The target is a bacterial 1,4-alpha-glucan branching enzyme, possibly a single domain of it.

Target sequence: MSPRTHTTSNHEEIKKWAEERKAKPSKVKGTEQDGTSLLRLDFPGYTGENLETITWNEWFEIFDKNKLALLFQEETSEGKKSNFNKIIRKEH

Starting antibody Fv, with VH and VL each numbered sequentially: VH: QVQLVQSGAEVKKPGASVKVSCKASGYNFTKNIMNWVRQAPGQGLEWMGEINPHEGEAYYDEKFQGRVTMTRDTSISTAYMELSRLRSDDTAVYYCARSPPGLPLLLDYWGQGTTVTVSS VL: DIQMTQSPSFLSASVGDRVTITCRASQSITIFLAWYQQKPEKAPKRLIYKGSELDSGVPSRFSGSGSGTEFTLTISSLQPEDFATYYCQQYFVDPATFGQGTKLEIK

A model of the two together, with the target as the first chain:
């Protein structure tokens, strides 16, 4: 059983979770097509080799357009802040 | 050059567990997500899950949740997949496959595969 | 989950033929589709990513097109070594999902 994972499409919740971990809203370079890109969250310590930082407004526009949700974890099994997240399709 | 070398074939009885290893070389093991994909005889490819070797966090397809565990040992650049409570329909070739940097779920290099046969 | 459906499941063709394999996604995946080739007793090999980007070393007779929910893989002039099973795979969202495969036999 996965410890304490949550799913949300709420912008404020996502932004809060990400900024508490100093993550930046990003897209994968070279994936731009028809106003969309592959979205990522870029955490400290990652080189950003294939990532480009974008604004939260741009990130959420793509996120909402593609009916996405964030699966995320607050803490690891050891009680430390977790960076674990997955971008999934919103269920409905 | 990137290479993924898997452990050898296994024959198991129903109810047992199997642990398959995947040794990586030719790149920085902790920089790329490792995926596990299986293929039953005569069937298609089935994604099982992934592990981030840097942090050791894994994410599994719901079908395998509760039976699969993905781990790694960064000191020997090796990923592991363990499947428990084996059934005959778990008979398959099991592959490890690497994702490119920053592109989870896309697969660029594959191991040679490990055949697991589950029979009574 | 996003379901991927390939057609046809089986295709028989002659050397030199143009063949087309179709992959449909149950929901839009924009352009984030890969094509893999698998020969008997071997691991899959990626041919195409981003729907149309050819991997290094892949012959130019292979091409991909499509976006949204409809994608095609085309082999413009079939060669004997192209006998294989072909899979599409979306990598837009978790979990990754594959099409059921298209087995291509050479007459």
């Amino acid at each position: 059983m996965s410890p304490r994972t949550h799913t949300t499409s709420n912008h404020e919740e996502i932004k809060k979770w990400a900024e508490e971990r100093k993550a930046k809203p990003s897209k994968v370079k070279g994936t731009e097509q028809d106003g969309t890109s592959l979205l990522r969250l870029d955490f400290p310590g990652y080189t950003g080799e294939n990532l480009e930082t974008i604004t939260w407004n741009e990130w959420f526009e793509i996120f909402d357009k593609n009916k996405l949700a964030l699966l995320f974890q607050e803490e690891t099994s050891e009680g430390k802040k977790s960076n674990f997240n997955k971008i999934i399709r919103k269920e409905h | 050059q990137v290479q993924l070398v898997q452990s050898g074939a296994e024959v198991k009885k129903p109810g047992a567990s199997v642990k398959v290893s995947c040794k990586a070389s030719g790149y920085n093991f902790t920089k790329n997500i490792m995926n596990w994909v299986r293929q039953a005889p005569g069937q298609g490819l089935e994604w099982m899950g992934e592990i981030n070797p840097h942090e050791g966090e894994a994410y599994y397809d719901e079908k395998f949740q509760g039976r699969v565990t993905m781990t790694r040992d960064t000191s020997i650049s090796t990923a592991y997949m363990e499947l428990s409570r084996l059934r005959s329909d778990d008979t398959a070739v099991y592959y490890c496959a690497r994702s490119p940097p920053g592109l989870p779920l896309l697969l660029d290099y594959w191991g040679q595969g490990t055949t697991v046969t589950v029979s009574s | 989950d996003i379901q991927m459906t390939q057609s046809p499941s089986f295709l028989s063709a002659s050397v030199g033929d143009r063949v087309t394999i179709t992959c449909r996604a149950s929901q839009s995946i924009t352009i984030f589709l890969a094509w893999y080739q698998q020969k008997p007793e071997k691991a899959p090999k990626r041919l195409i990513y981003k729907g149309s980007e050819l991997d290094s070393g892949v012959p130019s007779r292979f091409s991909g097109s499509g976006s949204g929910t409809e994608f095609t893989l085309t082999i413009s002039s079939l060669q004997p070594e192209d006998f294989a099973t072909y899979y599409c795979q979306q990598y837009f969202v978790d979990p990754a999902t594959f099409g059921q495969g298209t087995k291509l036999e050479i007459k």

All structures and binding outcomes here are computed predictions, not measurements.

The first candidate changes VL threonine 30 and isoleucine 31 to leucine. In CDR-L1, the original residues rest against target Thr36 and Gln33, respectively. Binding is predicted to be weaker than in the starting design, which remains the working design. The variant has no reliable modelled pose, so its contacts are unknown. Leucines may fit this polar target loop less well than the original beta-branched side chains.

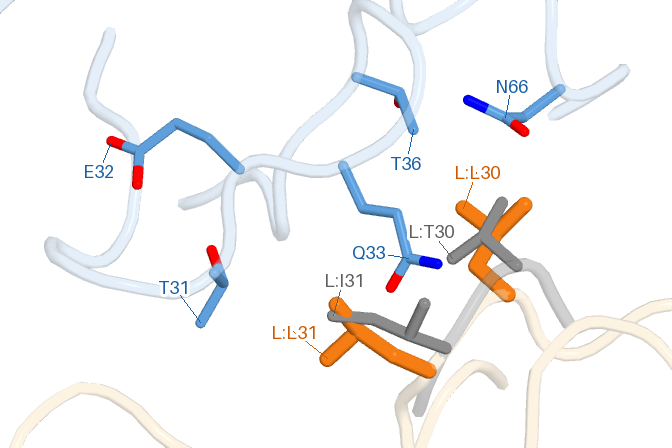
VL threonine 30 and isoleucine 31 to leucine near target Gln33 and Thr36, with old side chains gray, new ones orange and target residues blue. In every panel, a dashed line is a polar contact in that particular model; some don't hold up in repeat predictions, and the text doesn't count them.

The next candidate combines VH leucine 103 to phenylalanine with VL phenylalanine 92 to lysine. The CDR-H3 leucine touches target Val28, and the CDR-L3 phenylalanine meets target Leu38, Asn66 and Leu68. Together, the replacements are a large setback for predicted binding. No dependable pose emerges. A charge among the target's leucines could be costly, as could a bulkier side chain beside its Val28.

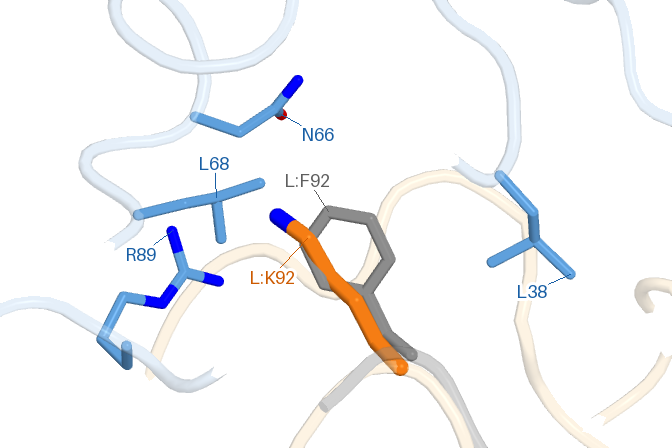
VL phenylalanine 92 to lysine, overlaid on the earlier pose, with target Leu38, Asn66 and Leu68.

VH glycine 102 to tyrosine alters a CDR-H3 residue whose backbone hydrogen-bonds to target Arg40. The variant gains predicted affinity and becomes the working design. Tyrosine keeps that bond and lies against target Asn50, although VH Pro101 loses its backbone bond to that asparagine and VL Phe92 leaves target Leu68. The ring probably supplies packing surface that glycine cannot.

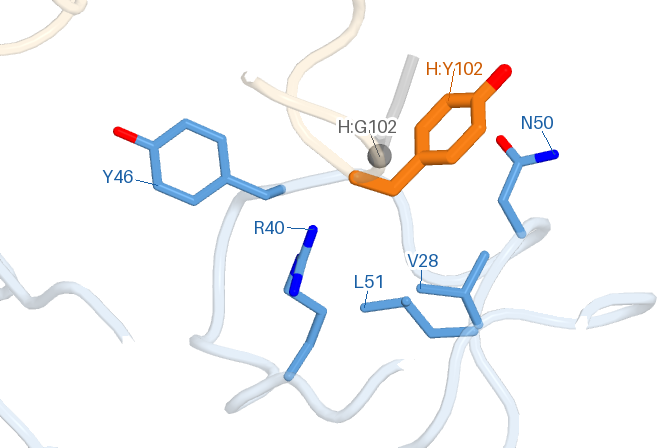
VH glycine 102 to tyrosine, with target Val28, Arg40, Asn50 and Leu51.

Another candidate pairs VH tyrosine 59 to aspartate with VH tyrosine 102 to glutamine. The former tyrosine, in CDR-H2, leans on target Lys86, while the latter contacts target Arg40 and Asn50. This variant is one to drop, with far worse binding predicted. It cannot be placed reliably on the target. Trading rings for smaller polar groups plausibly costs packing, but either replacement could be responsible.

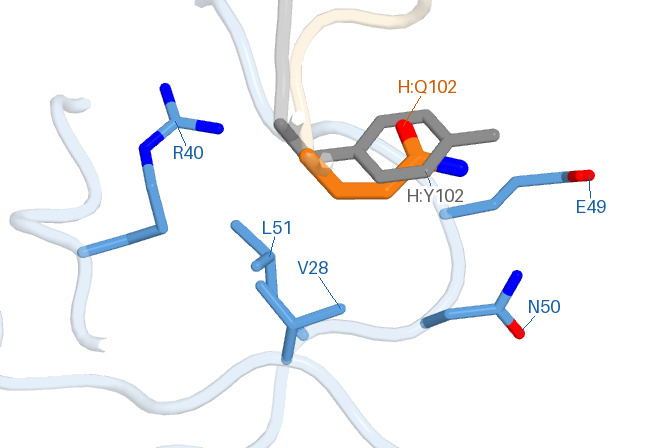
VH tyrosine 102 to glutamine, with target Arg40, Asn50 and Leu51.

VH proline 104 to arginine comes with VL aspartate 94 to glycine. The CDR-H3 proline sits against target Arg40, and the CDR-L3 aspartate shares a backbone hydrogen bond with target Ile87. Predicted recognition of the target is much poorer, and the pair is discarded. Without a trustworthy pose, the reasons are conjecture: arginine may repel target Arg40, and glycine may loosen its loop.

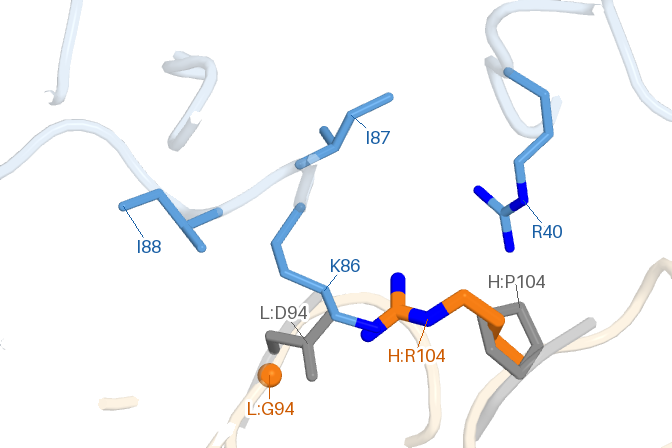
VH proline 104 to arginine and VL aspartate 94 to glycine, overlaid on the earlier pose, with target Arg40 and Ile87.

In CDR-H2, a candidate changes VH histidine 54 to tryptophan and VH glutamate 55 to histidine. The original histidine has no persistent contact, and the glutamate only grazes target Asn83 and Phe84. The variant is predicted to perform about on par with the working design, which is retained. VH Trp54 meets target Tyr46 and Asn83, VH His55 meets target Phe84, and VH Asn52 and Pro101 engage target Tyr46. Added contacts alone evidently do not ensure a better prediction.

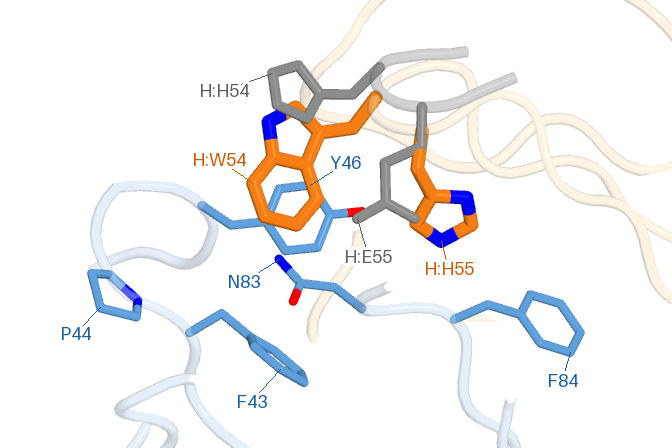
VH histidine 54 to tryptophan and glutamate 55 to histidine, with target Tyr46, Asn83 and Phe84.

Next, VH proline 101 to tryptophan accompanies VL aspartate 94 to serine. The CDR-H3 proline brushes target Arg40, and the aspartate makes its backbone bond with target Ile87. Binding is predicted to be stronger, and both replacements enter the working design. VH Trp101 bonds through its backbone to target Arg40 and lies against target Tyr46, Gly48 and Leu51, while VH Pro104 loses contact with that arginine. VL Ser94 preserves the bond to target Ile87. The broad indole ring is a plausible source of the gain, though serine may contribute.

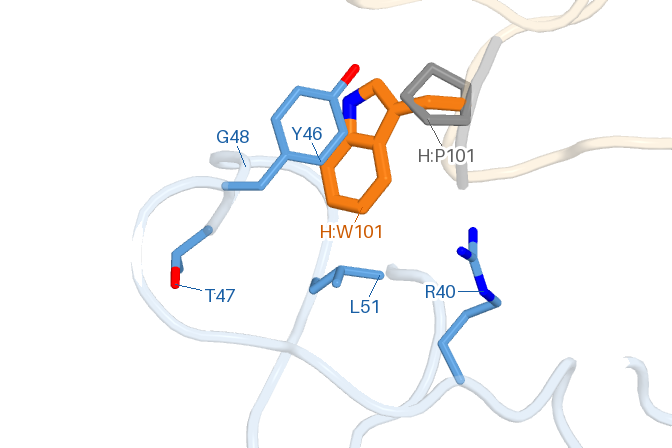
VH proline 101 to tryptophan, with target Arg40, Tyr46, Gly48 and Leu51.

VH lysine 31 to aspartate reverses the charge of a CDR-H1 residue with no lasting target contact. The replacement is an improvement for predicted binding and is carried forward. Aspartate makes no lasting contact either. Elsewhere, VH Asn52 hydrogen-bonds to target Tyr46, VH Tyr102 reaches target Leu51, and VH Pro104 returns to target Arg40. The effect appears indirect, perhaps acting through loop shape or longer-range electrostatics.

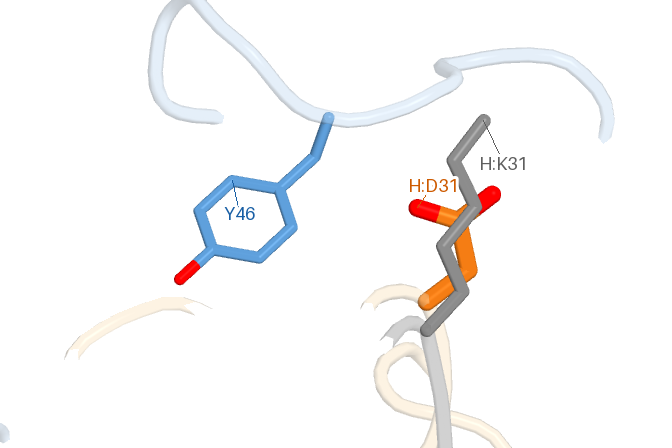
VH lysine 31 to aspartate, with target Tyr46.

The following candidate changes VH glutamate 55 to aspartate and VH glutamate 57 to phenylalanine. By now VH Glu55 touches and hydrogen-bonds to target Asn83, while its CDR-H2 neighbor Glu57 rests on target Phe84. The variant loses predicted affinity and is set aside. VH Phe57 contacts target Thr76 and Phe84, but VH Asp55 merely skims target Tyr46, and VL Phe92 loses a contact with target Leu68 that had returned. Aspartate may be too short to reach target Asn83, though its effect is not isolated.

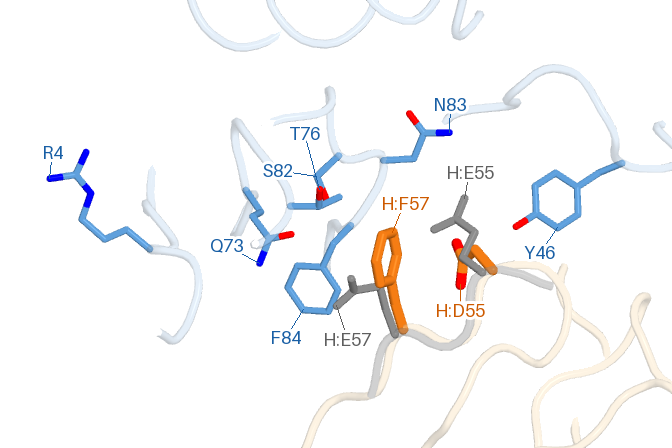
VH glutamate 55 to aspartate and glutamate 57 to phenylalanine, with target Tyr46, Thr76, Asn83 and Phe84.

VH glutamate 57 to phenylalanine is then paired with VH proline 104 to aspartate. The old residues touch target Phe84 and Arg40, respectively. Predicted to bind worse, this variant is dropped. VH Phe57 stays against target Phe84, and VH Asp104 forms salt bridges with target Arg40 and Lys86. However, the hydrogen bonds from VH Glu55 to target Asn83 and from VH Trp101 to target Arg40 disappear, and VH Tyr102 leaves target Leu51. The salt bridges may not repay the loss of proline's restraint on the loop.

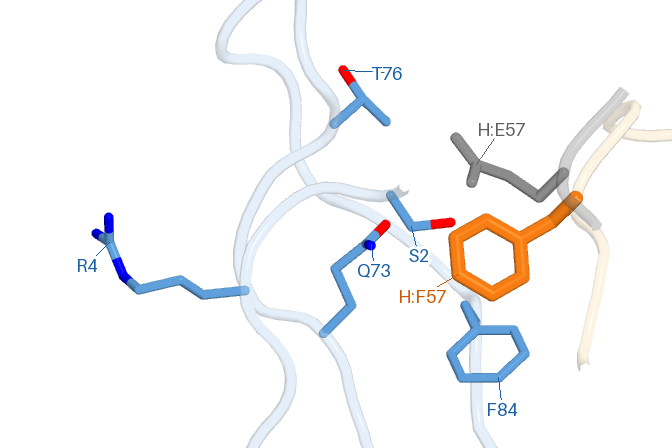
VH glutamate 57 to phenylalanine, with target Gln73, Thr76 and Phe84.

Within CDR-H3, VH tyrosine 102 to lysine joins VH proline 104 to alanine. The tyrosine now covers target Val28, Asn50 and Leu51, and both old residues contact target Arg40. Modelled recognition is far poorer, so neither replacement is kept. Lysine retains the backbone bond and the contact with target Leu51, but alanine scarcely reaches target Arg40. VH Trp101 also loses its bond to that arginine, and VH Leu103 leaves target Val28. The loop probably depends on the aromatic ring, the rigid proline or both.

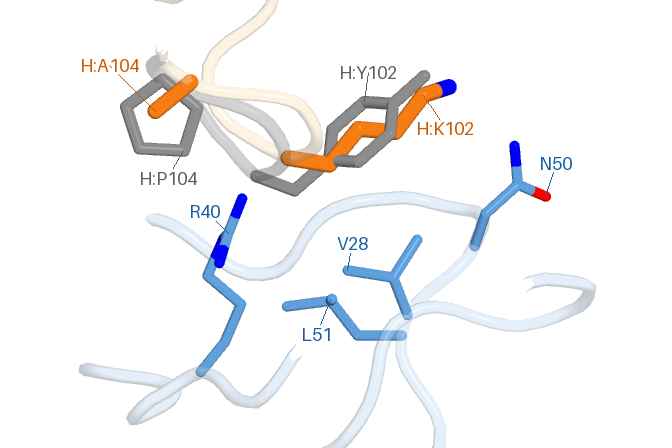
VH tyrosine 102 to lysine and proline 104 to alanine, with target Val28, Arg40, Asn50 and Leu51.

VH tryptophan 101 to valine is tested alone. The tryptophan lies against target Tyr46 and Leu51, hydrogen-bonds to the backbone of target Thr47, and bonds through its own backbone to target Arg40. The variant is predicted to perform far worse than the working design, so tryptophan stays. Valine keeps only the contact with target Tyr46. VH Asn52 and Glu55 lose their hydrogen bonds, and VH Tyr102 leaves target Val28, suggesting that the large ring both fills this site and helps position its neighbors.

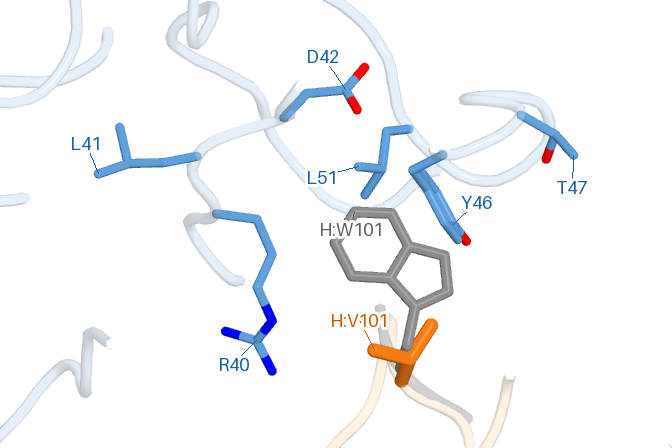
VH tryptophan 101 to valine, with target Arg40, Tyr46, Thr47 and Leu51.

VL phenylalanine 32 to asparagine changes a CDR-L1 residue that touches target Thr31 and Leu38. Binding is expected to be much weaker, and the working design stands. Asparagine contacts only target Leu38. VL Ile31 picks up target Thr31, but the losses include the backbone bond between VL Ser94 and target Ile87. A small polar amide probably covers the target's leucine less effectively than a phenyl ring.

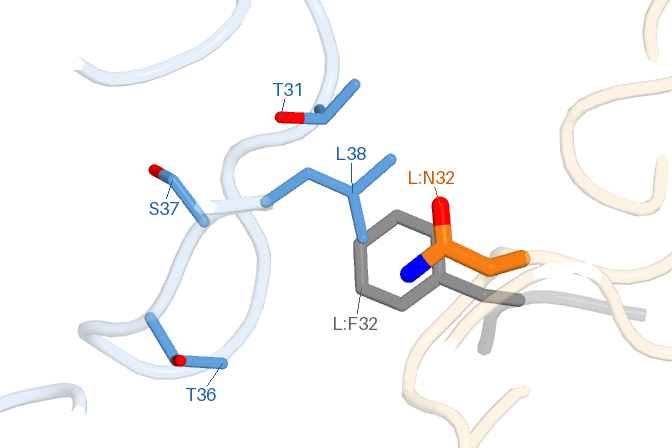
VL phenylalanine 32 to asparagine, with target Thr31 and Leu38.

VH glutamate 55 to leucine revisits the residue that hydrogen-bonds to target Asn83. The replacement is a major setback for computed binding and is not adopted. Leucine only brushes target Tyr46, and VH Tyr102 loses target Leu51. With the aspartate result, this suggests that both reach and polarity matter here. Histidine was tolerated earlier, but alongside another replacement and before this hydrogen bond had formed.

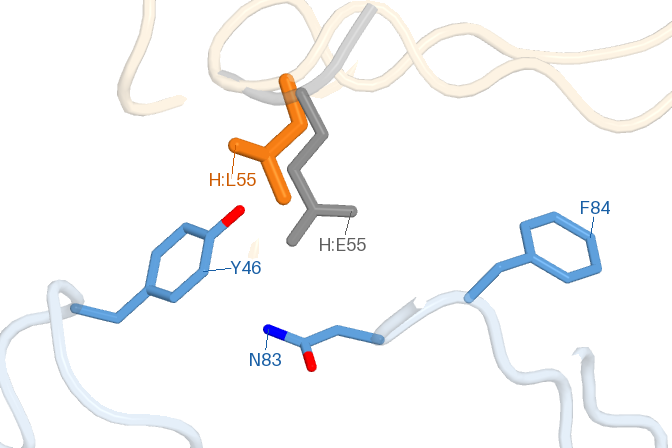
VH glutamate 55 to leucine, with target Tyr46, Asn83 and Phe84.

VL tyrosine 91 to arginine alters a CDR-L3 residue resting on target Leu38. The variant suffers a large loss of predicted affinity and is rejected. Its placement is too uncertain to reveal contacts, but a charged side chain is likely a poor substitute for a ring against this nonpolar residue.

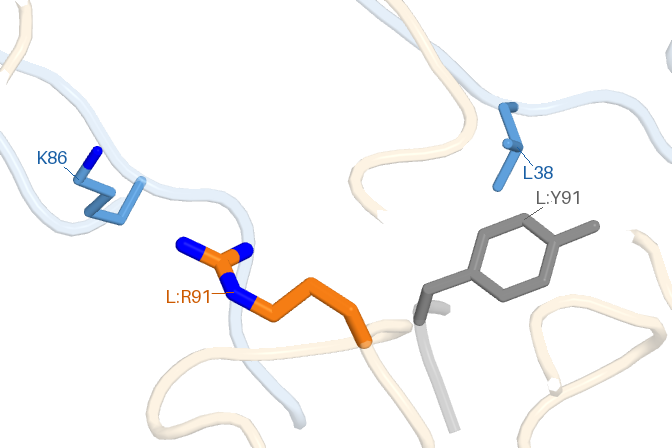
VL tyrosine 91 to arginine, overlaid on the earlier pose, with target Leu38 and Lys86.

Another candidate combines VH glutamate 57 to phenylalanine with VL alanine 96 to proline. The glutamate touches target Phe84, while the CDR-L3 alanine has no regular target contact. This variant is a keeper, predicted to bind better, and becomes the working design. VH Phe57 spreads across target Thr76, Ser82, Asn83 and Phe84. VL Pro96 makes no regular contact, and VL Phe92 leaves target Leu68. Broader packing may help, or proline may steady its loop. Since the same phenylalanine appears in two unsuccessful pairs, credit belongs only to the combination.

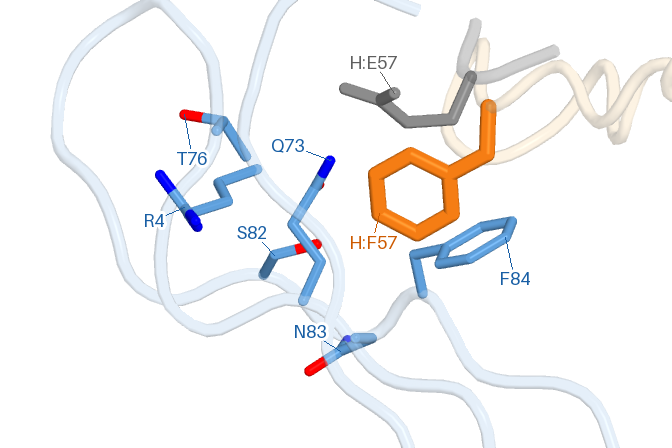
VH glutamate 57 to phenylalanine, with target Thr76, Ser82, Asn83 and Phe84.

VH tyrosine 59 to alanine changes a residue now lying against target Leu71, Phe84 and Lys86. Predicted recognition is far poorer, and tyrosine is retained. Alanine touches only target Phe84. Its methyl group presumably cannot span the surface offered by the target's leucine and the aliphatic stem of its lysine.

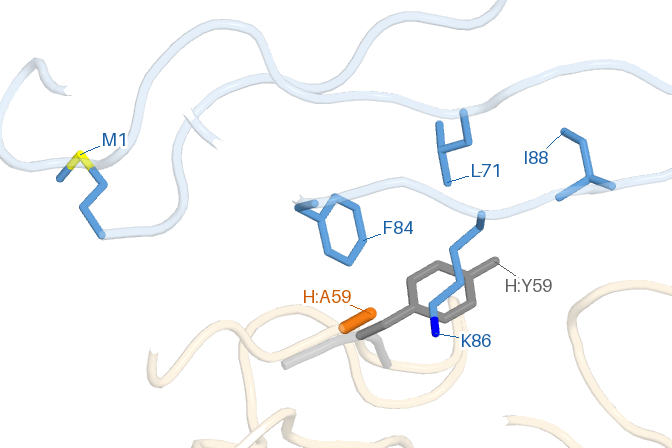
VH tyrosine 59 to alanine, with target Leu71, Phe84 and Lys86.

The best design overall therefore carries VH Asp31, Phe57, Trp101 and Tyr102 with VL Ser94 and Pro96. Its interface is modelled with confidence, and it is predicted to bind far better than the starting design.

Final sequence: VH: QVQLVQSGAEVKKPGASVKVSCKASGYNFTDNIMNWVRQAPGQGLEWMGEINPHEGFAYYDEKFQGRVTMTRDTSISTAYMELSRLRSDDTAVYYCARSPWYLPLLLDYWGQGTTVTVSS VL: DIQMTQSPSFLSASVGDRVTITCRASQSITIFLAWYQQKPEKAPKRLIYKGSELDSGVPSRFSGSGSGTEFTLTISSLQPEDFATYYCQQYFVSPPTFGQGTKLEIK

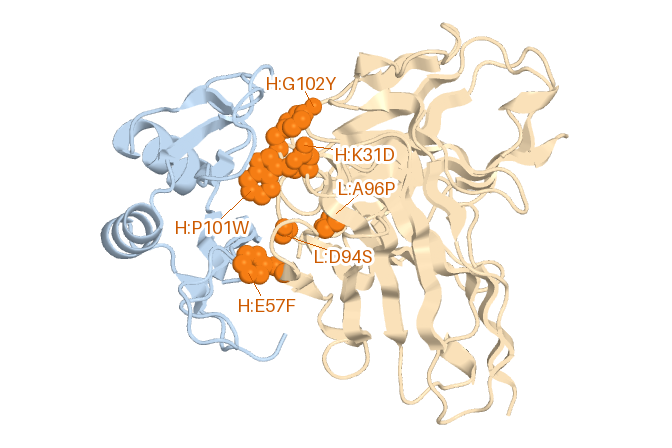
The final complex, with the target pale blue, the binder pale orange and side chains that differ from the start as orange spheres.

Against this target, the predictions favor aromatic side chains in three regions. In CDR-H3, VH Trp101 lies against target Tyr46 while VH Tyr102 covers target Val28, Asn50 and Leu51. In CDR-H2, VH Tyr59 and Phe57 gather around target Phe84. On the light chain, VL Phe32, Tyr91 and Phe92 surround target Leu38. Single replacements support VH positions 59, 101 and 102 and VL positions 32 and 91, whereas the evidence for VH Phe57 and VL Phe92 comes from pairs.

Around these rings, the predictions favor a long polar side chain at VH 55 to reach target Asn83, and aspartate over lysine at VH 31. The best model also keeps VH Pro104 against target Arg40, the salt bridge from VH Glu50 to target Lys86, and the backbone bond from VL 94 to target Ile87, with VL Pro96 accompanying VH Phe57. The predictions argue against exchanging the interface rings for small or charged residues, and against adding contacts, even salt bridges, at the expense of existing hydrogen bonds and packing.